The target is a DUF1871 domain-containing protein from Planctomycetaceae, and the sequence used here may be one domain of it. The binding site combines two loop regions, one rich in acidic residues, with parts of the neighbouring helices. Every structure and outcome below is a model's prediction, not a laboratory measurement.

Target sequence: MKLNIENRKYEFVLRSLHERWDPIGIYSEDAPYDEYARYASGVIKLLELGSQVNEIYDYLFSVETLSIGLKGDPKRTLEFAEWIKDSYSDEFK

Starting binder, a 70-residue minibinder: SSEEEARRLYERGYERAVPETQKFLKENFERLMRLYRSGIRLKGGFKPKGPPNPHRERFLSRLYRILFRQ

Co-folded model of the target and the binder:
């Protein structure tokens, strides 16, 4: 299906940020995907540019520490950056 | 209970936050709990006091909705 690849990419990254990263710890099965929505486009841009894992990590770590106000979790955020780079490539070749 | 659920979420968010955010969350959660114990339901939801930040506001709104779930 090719109705709108950009929407599929957005929805994939949006869901991933909530379901697999969730630095605040607010995700639940019925929760709306609104907490991290504003960062999805930045992640997609980095992925589309072929950015390295550490570049994706640096962006996300800055989000959780500077934008959200958390201490930050380098291990979780690095693991997520690795996962999303591989998974996005697999999902959208 | 709703109070237990809200407190668990509050404590998780508090633990992960930097000290400035911890102070914000604590003060506003205390205000929220006073409303809850008083049975006061706010039109338009809970508005935290302090510097604006959409994550902090949304987090407190989530706690409010848990406490006042019908």
């Amino acid at each position: 299906m090719k109705l709108n690849i950009e929407n599929r990419k957005y929805e994939f990254v949006l869901r991933s940020l909530h379901e697999r990263w969730d630095p605040i710890g607010i995700y639940s099965e019925d929760a709306p995907y609104d907490e991290y929505a504003r960062y999805a486009s930045g992640v997609i841009k980095l992925l589309e540019l072929g950015s390295q894992v550490n570049e994706i990590y640096d962006y996300l770590f800055s989000v959780e520490t500077l934008s959200i106000g958390l201490k930050g979790d380098p291990k979780r955020t690095l693991e997520f950056a690795e996962w999303i780079k591989d998974s996005y490539s697999d999902e959208f070749k | 209970s709703s109070e237990e659920e809200a407190r668990r979420l509050y404590e998780r968010g508090y633990e992960r936050a930097v000290p400035e955010t911890q102070k914000f969350l604590k003060e506003n959660f205390e205000r929220l709990m006073r409303l809850y114990r008083s049975g006061i339901r706010l039109k338009g939801g809970f508005k935290p006091k302090g510097p604006p930040n959409p994550h902090r506001e949304r987090f407190l709104s989530r706690l409010y909705r848990i406490l006042f779930r019908q």

Each step makes one or more swaps in the parent sequence, meaning the best binder so far, and is compared with it.

Step 1 is T21->V. The binder's T21, in helix 2, hydrogen-bonds to the backbone of the target's G69. Does predicted binding go down after this swap?

Prediction: Yes, it goes down, and the parent sequence stays. The variant has no reliable modelled position on the target. Valine is about the size of threonine but has no hydroxyl, so the lost hydrogen bond is the likely cause.

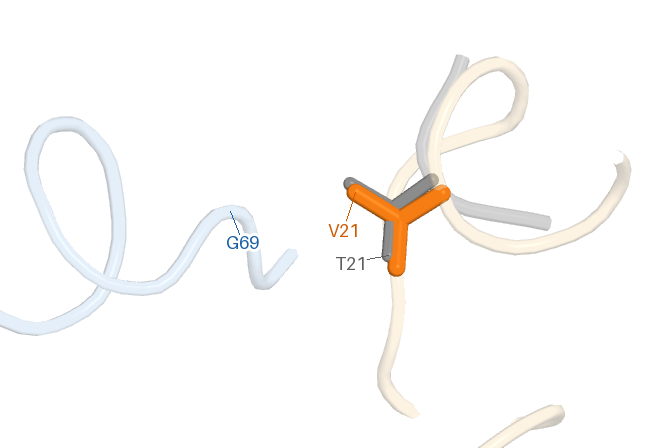
The T21->V swap beside the target's G69, with the old side chain in gray, the new one in orange and target residues in blue. Only one of the repeated predictions is pictured each time, with dashes for its possible hydrogen bonds; some don't hold up in repeat predictions, and the text doesn't count them.

Step 2 is L9->S/R16->K/H55->F. In helix 1, L9 grazes the target's G25 and I26. R16 hydrogen-bonds to the target's backbone at P23 and K71, rests on I24 and lies near the like-charged R76. In helix 3, H55 hydrogen-bonds to the target's E35 and Y39 and sits against both, as well as I68. Should this variant be expected to bind worse than the parent sequence?

Prediction: Yes, far worse, and it is dropped. No convincing complex emerges. Lysine offers fewer hydrogen-bond donors than arginine, and phenylalanine lacks histidine's ring nitrogens, but this step cannot separate the three swaps.

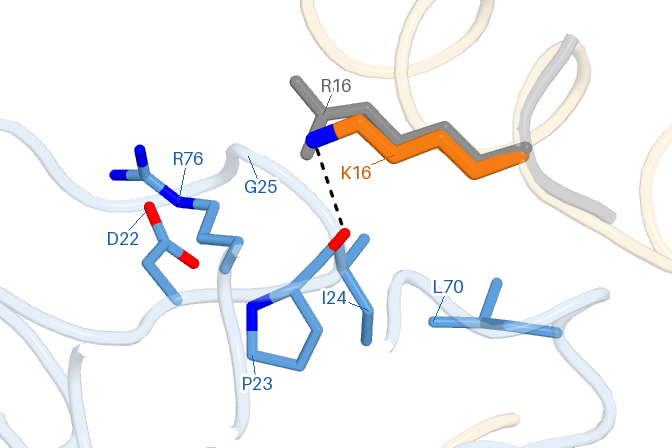
R16->K with the target's D22, P23, I24, G25, L70 and R76.

Step 3 is E15->S/A17->Q/F59->V. The binder's E15 makes a backbone hydrogen bond to the target's K71, and A17, in the loop after helix 1, brushes the target's G69, L70 and K71. F59, in helix 3, lies against the target's I24 and I26. Which word describes the predicted effect on binding?

Prediction: Decline, and a large one, so the swaps are discarded. The binder's placement becomes uncertain. Valine may cover the two isoleucines poorly, though either of the other swaps could also contribute.

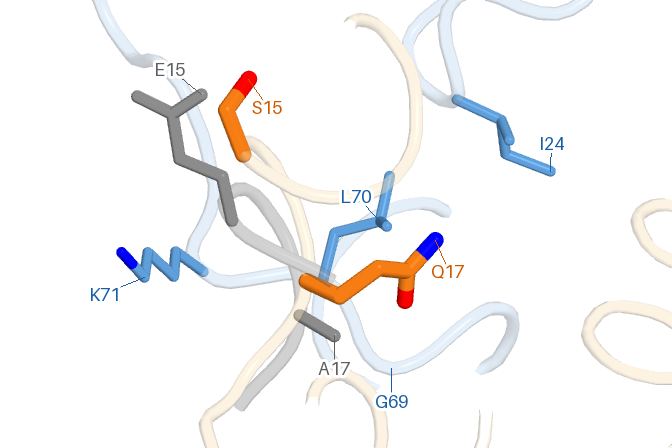
A17->Q and E15->S near the target's I24, G69, L70 and K71.

Step 4 is F59->L alone, replacing the ring that lies on the target's I24 and I26. Does this favour or disfavour modelled binding?

Prediction: It strongly disfavours binding, and F59 stays. The model cannot place this variant with confidence. Leucine is also hydrophobic, so the patch probably needs the reach or flat face of a ring.

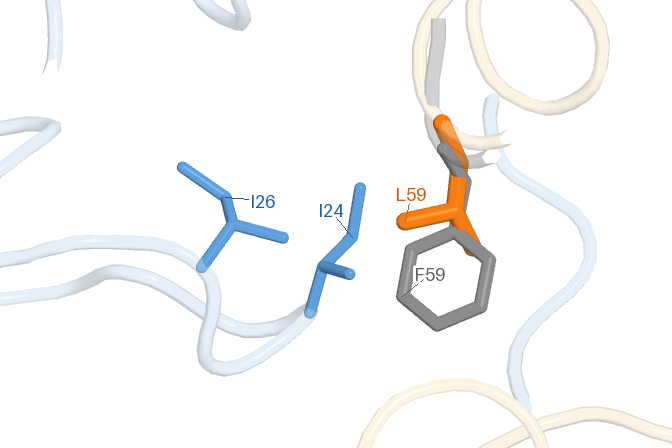
F59->L beside the target's I24 and I26.

Step 5 is R16->G. The binder's arginine reaches the backbone of the target's P23 and leans on I24, close to the positive R76, while its own backbone pairs with the target's K71. Does the swap make a weaker predicted binder?

Prediction: Yes, much weaker, and it is set aside. No dependable binding mode remains. Glycine removes any repulsion from R76, but it also removes every side-chain contact and tends to loosen helices. Those costs appear to dominate.

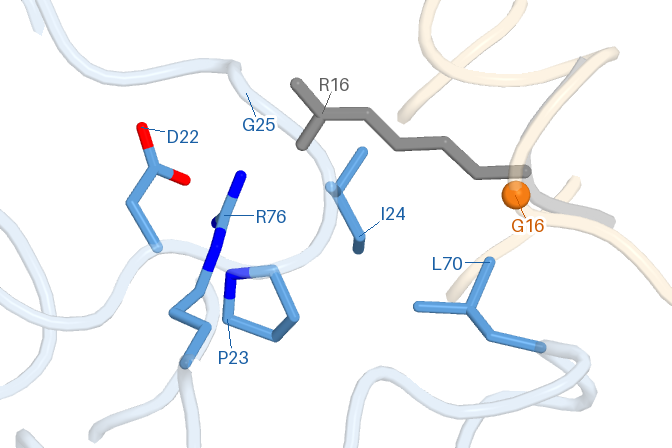
R16->G with the target's D22, P23, I24, G25, L70 and R76.

Step 6 is F59->I, again changing the binder's contact with the target's I24 and I26. What would you expect against the target?

Prediction: Expect much weaker binding, so the parent sequence stands. The complex is again poorly defined. Isoleucine fails as leucine does, which supports the inference that a smaller aliphatic side chain cannot replace this ring.

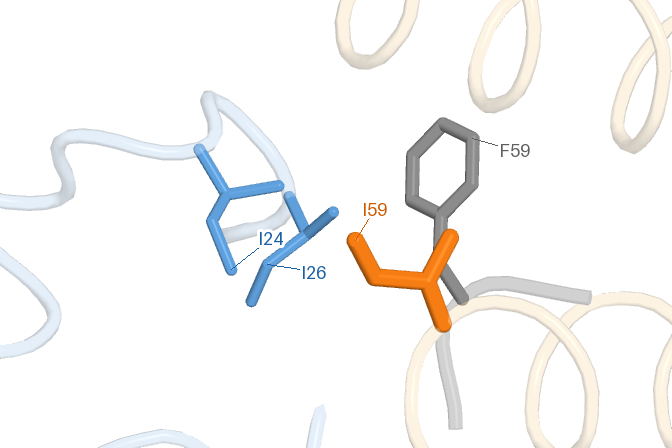
F59->I beside the target's I24 and I26.

Step 7 is L9->S by itself. The binder's leucine makes only slight contact with the target's G25 and I26. Does predicted binding fall?

Prediction: Yes, it falls steeply, and L9 is retained. The model finds no trustworthy arrangement. Such light contacts do not explain the loss; perhaps leucine supports the binder's own fold. This swap could also account for step 2, leaving the individual effects of K16 and F55 unknown.

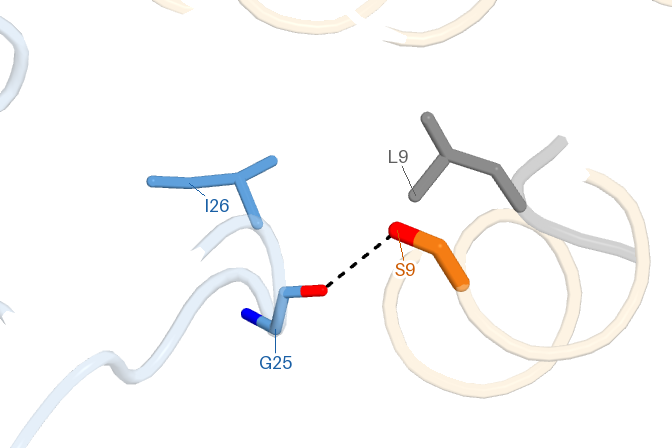
L9->S near the target's G25 and I26.

Step 8 is G13->A. The binder's G13 lies in helix 1 and has no consistent contact with the target. Should this variant be expected to bind worse than the parent sequence?

Prediction: No, it should bind better, and it becomes the parent sequence. A13 just reaches the target's I24, and the binder's R16 gains a hydrogen bond to the backbone of the target's D22. Alanine suits a helix better than glycine does, so it may steady the segment that carries R12 and R16 to the target.

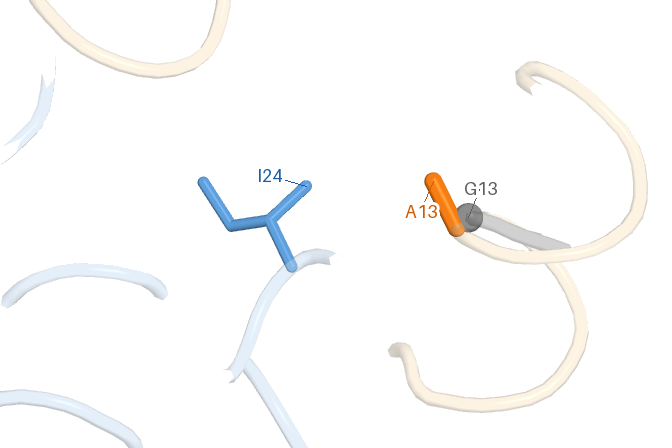
G13->A beside the target's I24.

Step 9 is E15->R/Q22->L/N53->K. The binder's E15 has its backbone hydrogen bond to the target's K71, which Q22 in helix 2 also skims. The binder's loop residue N53 hydrogen-bonds to the backbone of the target's S67. What is the predicted consequence?

Prediction: Decline. It is large, and none of the swaps is kept. The variant settles into no clear position. Putting a positive charge near the target's K71 could be unfavourable, but the blame cannot be assigned to one swap.

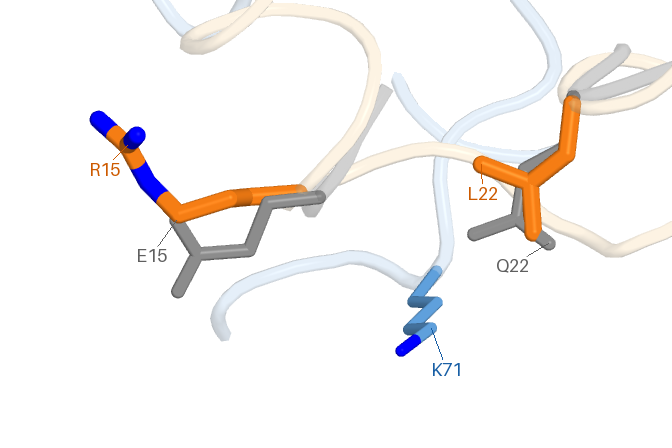
E15->R and Q22->L around the target's K71.

Step 10 is H55->I/F59->L/R62->V, all in helix 3. H55 hydrogen-bonds to the target's E35 and Y39 and touches I68, while F59 covers the target's I24 and I26. R62 lies along the target's I26 and forms salt bridges with D34 and E35. Is modelled binding favoured or disfavoured?

Prediction: It is heavily disfavoured, and the parent sequence is unchanged. No credible complex forms in the model. F59->L is already very costly alone, so this says little about the other two swaps.

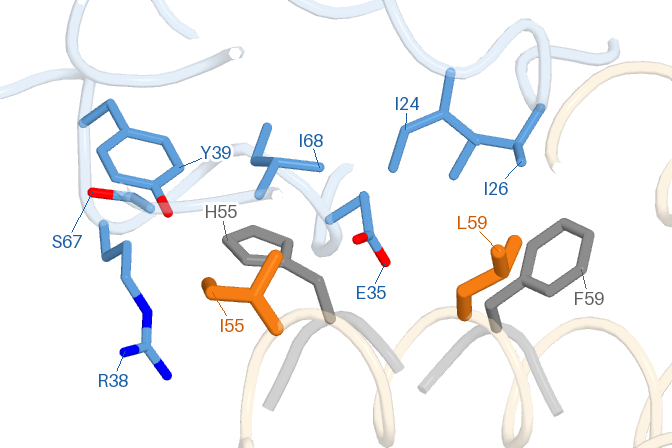
H55->I and F59->L with the target's I24, I26, E35, Y39 and I68.

Step 11 is V18->N, in the loop after helix 1. The binder's V18 pairs backbone to backbone with the target's G69 and nestles against G69, L70 and K71. Is the result a weaker predicted binder?

Prediction: No, a much stronger one, and it is the new parent sequence. N18 keeps the backbone pairing and close contact with G69 and adds a hydrogen bond to that residue's backbone, while no longer resting on L70 and K71. The binder's L9 also settles against the target's I26. The exposed backbone of this target loop seems to reward a well-placed amide more than a hydrophobic group.

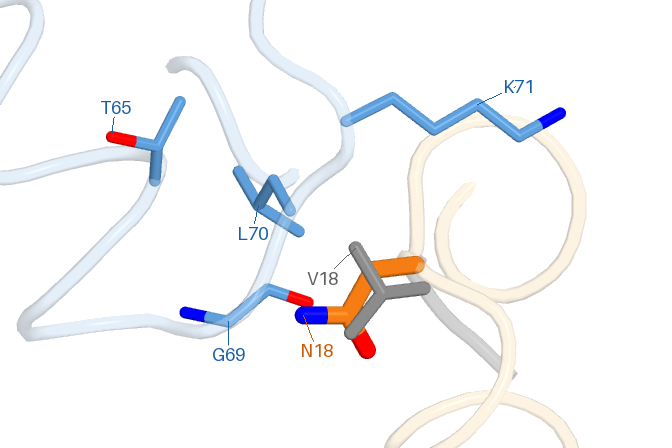
V18->N with the target's T65, G69, L70 and K71.

Step 12 is E5->K/R56->M/R62->F. Neither E5 in helix 1 nor R56 in helix 3 touches the target consistently. R62 contacts the target's I26 and pairs its charge with D34 and E35. What would you expect from these swaps?

Prediction: Expect stronger binding, and all three are carried forward. K5 grazes the target's S28, M56 rests on I24, and F62 spreads across I26, D30, A31 and P32. The binder's R69 gains a salt bridge with the target's D30.

Besides the salt bridges of R62, the binder gives up the contacts of L9 with the target's I26, N53 with S67, and P54 with R38. Wider hydrophobic coverage plausibly outweighs these losses, though the credit belongs to the swaps as a group.

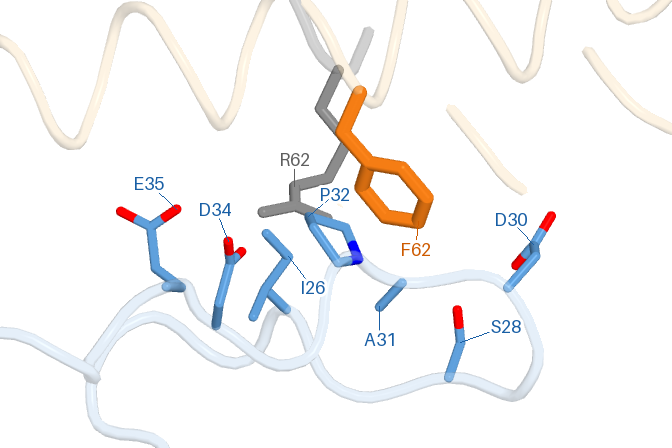
R62->F with the target's I26, D30, A31, P32, D34 and E35.

Step 13 is A17->S. The binder's alanine lightly touches the target's G69, L70 and K71. Does predicted binding drop?

Prediction: No, it stays about level, and the parent sequence keeps A17. Serine brushes the same residues, and its hydroxyl apparently finds no useful partner on the target.

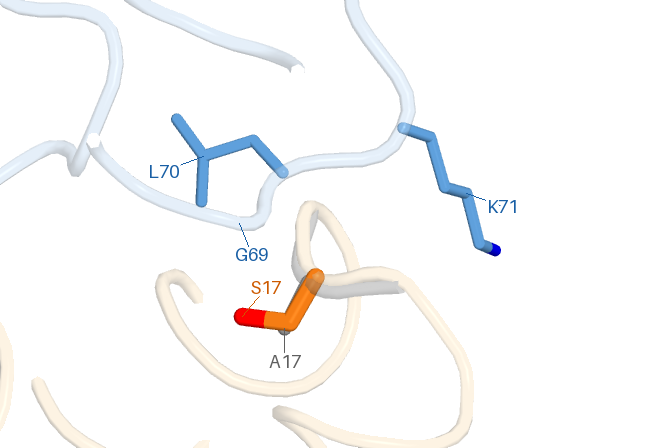
A17->S beside the target's G69, L70 and K71.

Step 14 is S2->A, at the start of helix 1, where the binder makes no lasting contact with the target. Would this variant be expected to bind worse than the parent sequence?

Prediction: No, about the same, and it is not adopted. A2 also stays clear of the target. The salt bridge between the binder's R69 and the target's D30 disappears with little effect, suggesting that it is a minor contributor.

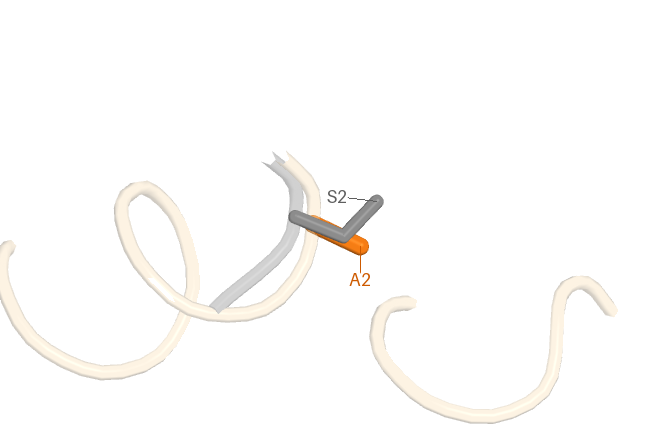
S2->A, with no target residue close enough to be drawn.

Step 15 is H55->S/F59->Y/I66->Q. H55 hydrogen-bonds to the target's E35 and Y39 and sits against Y39 and I68. F59 covers the target's I24 and I26, while I66, also in helix 3, has no regular target contact. Which verdict fits the predicted change?

Prediction: Decline, so the parent sequence stays. S55 retains only the contact with the target's I68, Y59 still covers both isoleucines, and Q66 remains off the interface. The binder's R58 moves against the target's D34 but loses its salt bridge to E35, and F62 loses touch with D30. The missing polar contacts around E35 and Y39 are a plausible cause, although no swap is isolated.

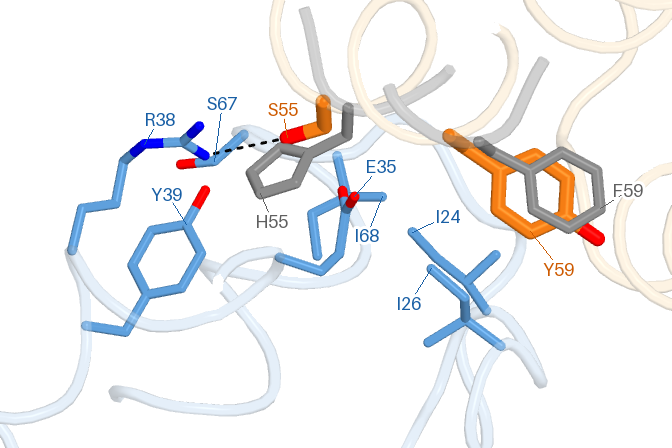
H55->S and F59->Y with the target's I24, I26, E35, Y39 and I68.

Step 16 is N18->K/F59->R/R69->E. The binder's N18 hydrogen-bonds to the target's G69, F59 lies on I24 and I26, and the binder's loop residue R69 forms a salt bridge with the target's D30. Do these swaps favour or disfavour modelled binding?

Prediction: They disfavour it sharply and are rejected. K18 keeps the backbone pairing, moves its other hydrogen bond to the target's T65 backbone, and touches T65, G69 and L70. R59 contacts only the target's I26, and E69 loses D30.

The binder's H55 now reaches the target's I24, but M56 leaves it, and F62 loses I26 and D30. Disrupted hydrophobic packing probably contributes, alongside the changed polar contacts.

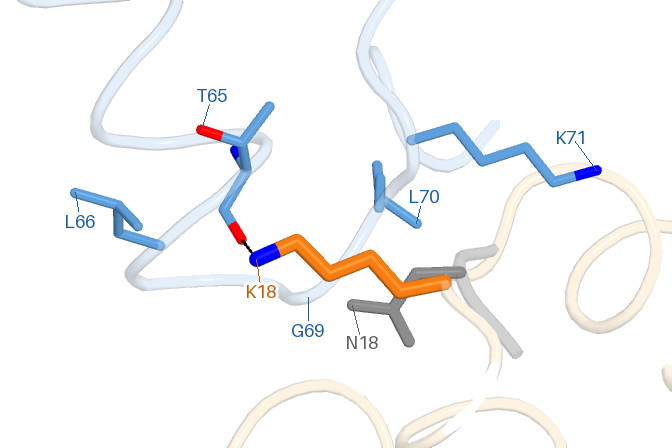
N18->K with the target's T65, L66, G69, L70 and K71.

Step 17 is K5->E/A13->H/N18->V. The binder's K5 and A13 just reach the target's S28 and I24, respectively, and N18 hydrogen-bonds to the target's G69. Does this make a weaker predicted binder?

Prediction: Yes, far weaker, and the parent sequence is kept. E5 has no stable target contact, H13 presses on the target's I24 and hydrogen-bonds to its backbone, and V18 regains its earlier contacts but lacks asparagine's extra hydrogen bond.

The binder's T21, N53 and H55 gain contacts with the target's G69, I68 and I24, respectively. However, R12 no longer rests on the target's G25, and R16 loses D22 and I24. Undoing the gain of step 11 probably matters, and the bulky histidine may also crowd R16.

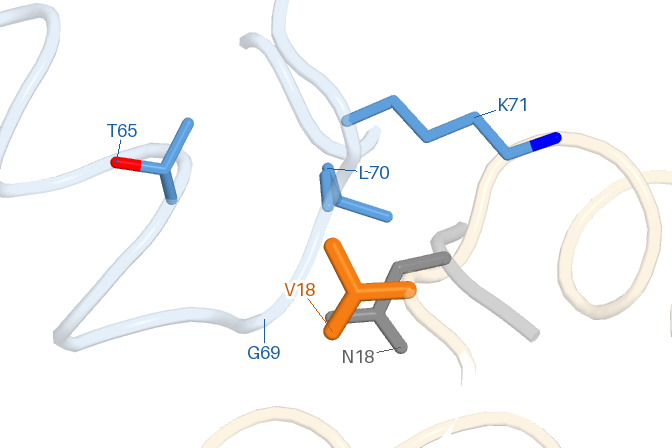
N18->V with the target's T65, G69, L70 and K71.

The best design overall comes from step 12 and carries E5->K/G13->A/V18->N/R56->M/R62->F. It is predicted to bind far better than the starting binder, with a confidently modelled interface.

Final binder: SSEEKARRLYERAYERANPETQKFLKENFERLMRLYRSGIRLKGGFKPKGPPNPHMERFLSFLYRILFRQ

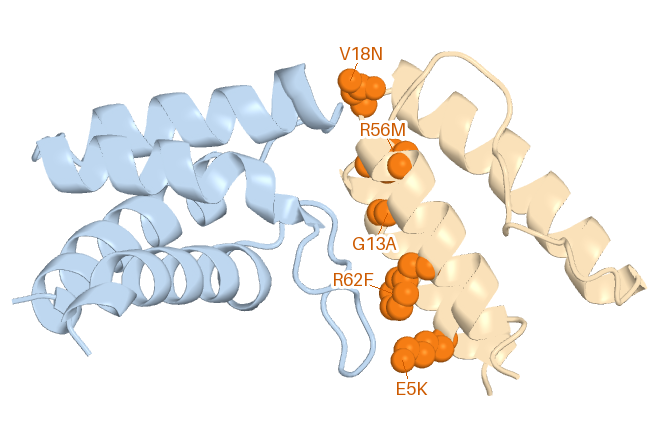
The whole final complex, with the target in pale blue, the binder in pale orange and the side chains that differ from the start as orange spheres.

The predictions favour a binder that hydrogen-bonds to the exposed backbone of the target's loops. N18 and T21 do this at the target's G69, and valine does worse at both positions. The binder's R12 and R16 reach the target's backbone at G25, D22 and P23, while the binder's backbone at positions 15 and 16 holds the target's K71. Alanine at position 13 and leucine at position 9 are favoured, possibly for structural support.

The predictions also favour hydrophobic cover over the target's I24 and I26, centred on the binder's F59 and extended by M56 and F62, which are supported only as part of a combined change. Beside that patch, the best design keeps H55 for the target's E35 and Y39, and the positive R58 for D34 and E35. Binder positions 2 and 17 tolerate the small changes tried. The clearest things to avoid, according to the model, are leucine or isoleucine in place of F59, glycine at position 16, serine at position 9, and losing the polar side chains that meet the target's G69.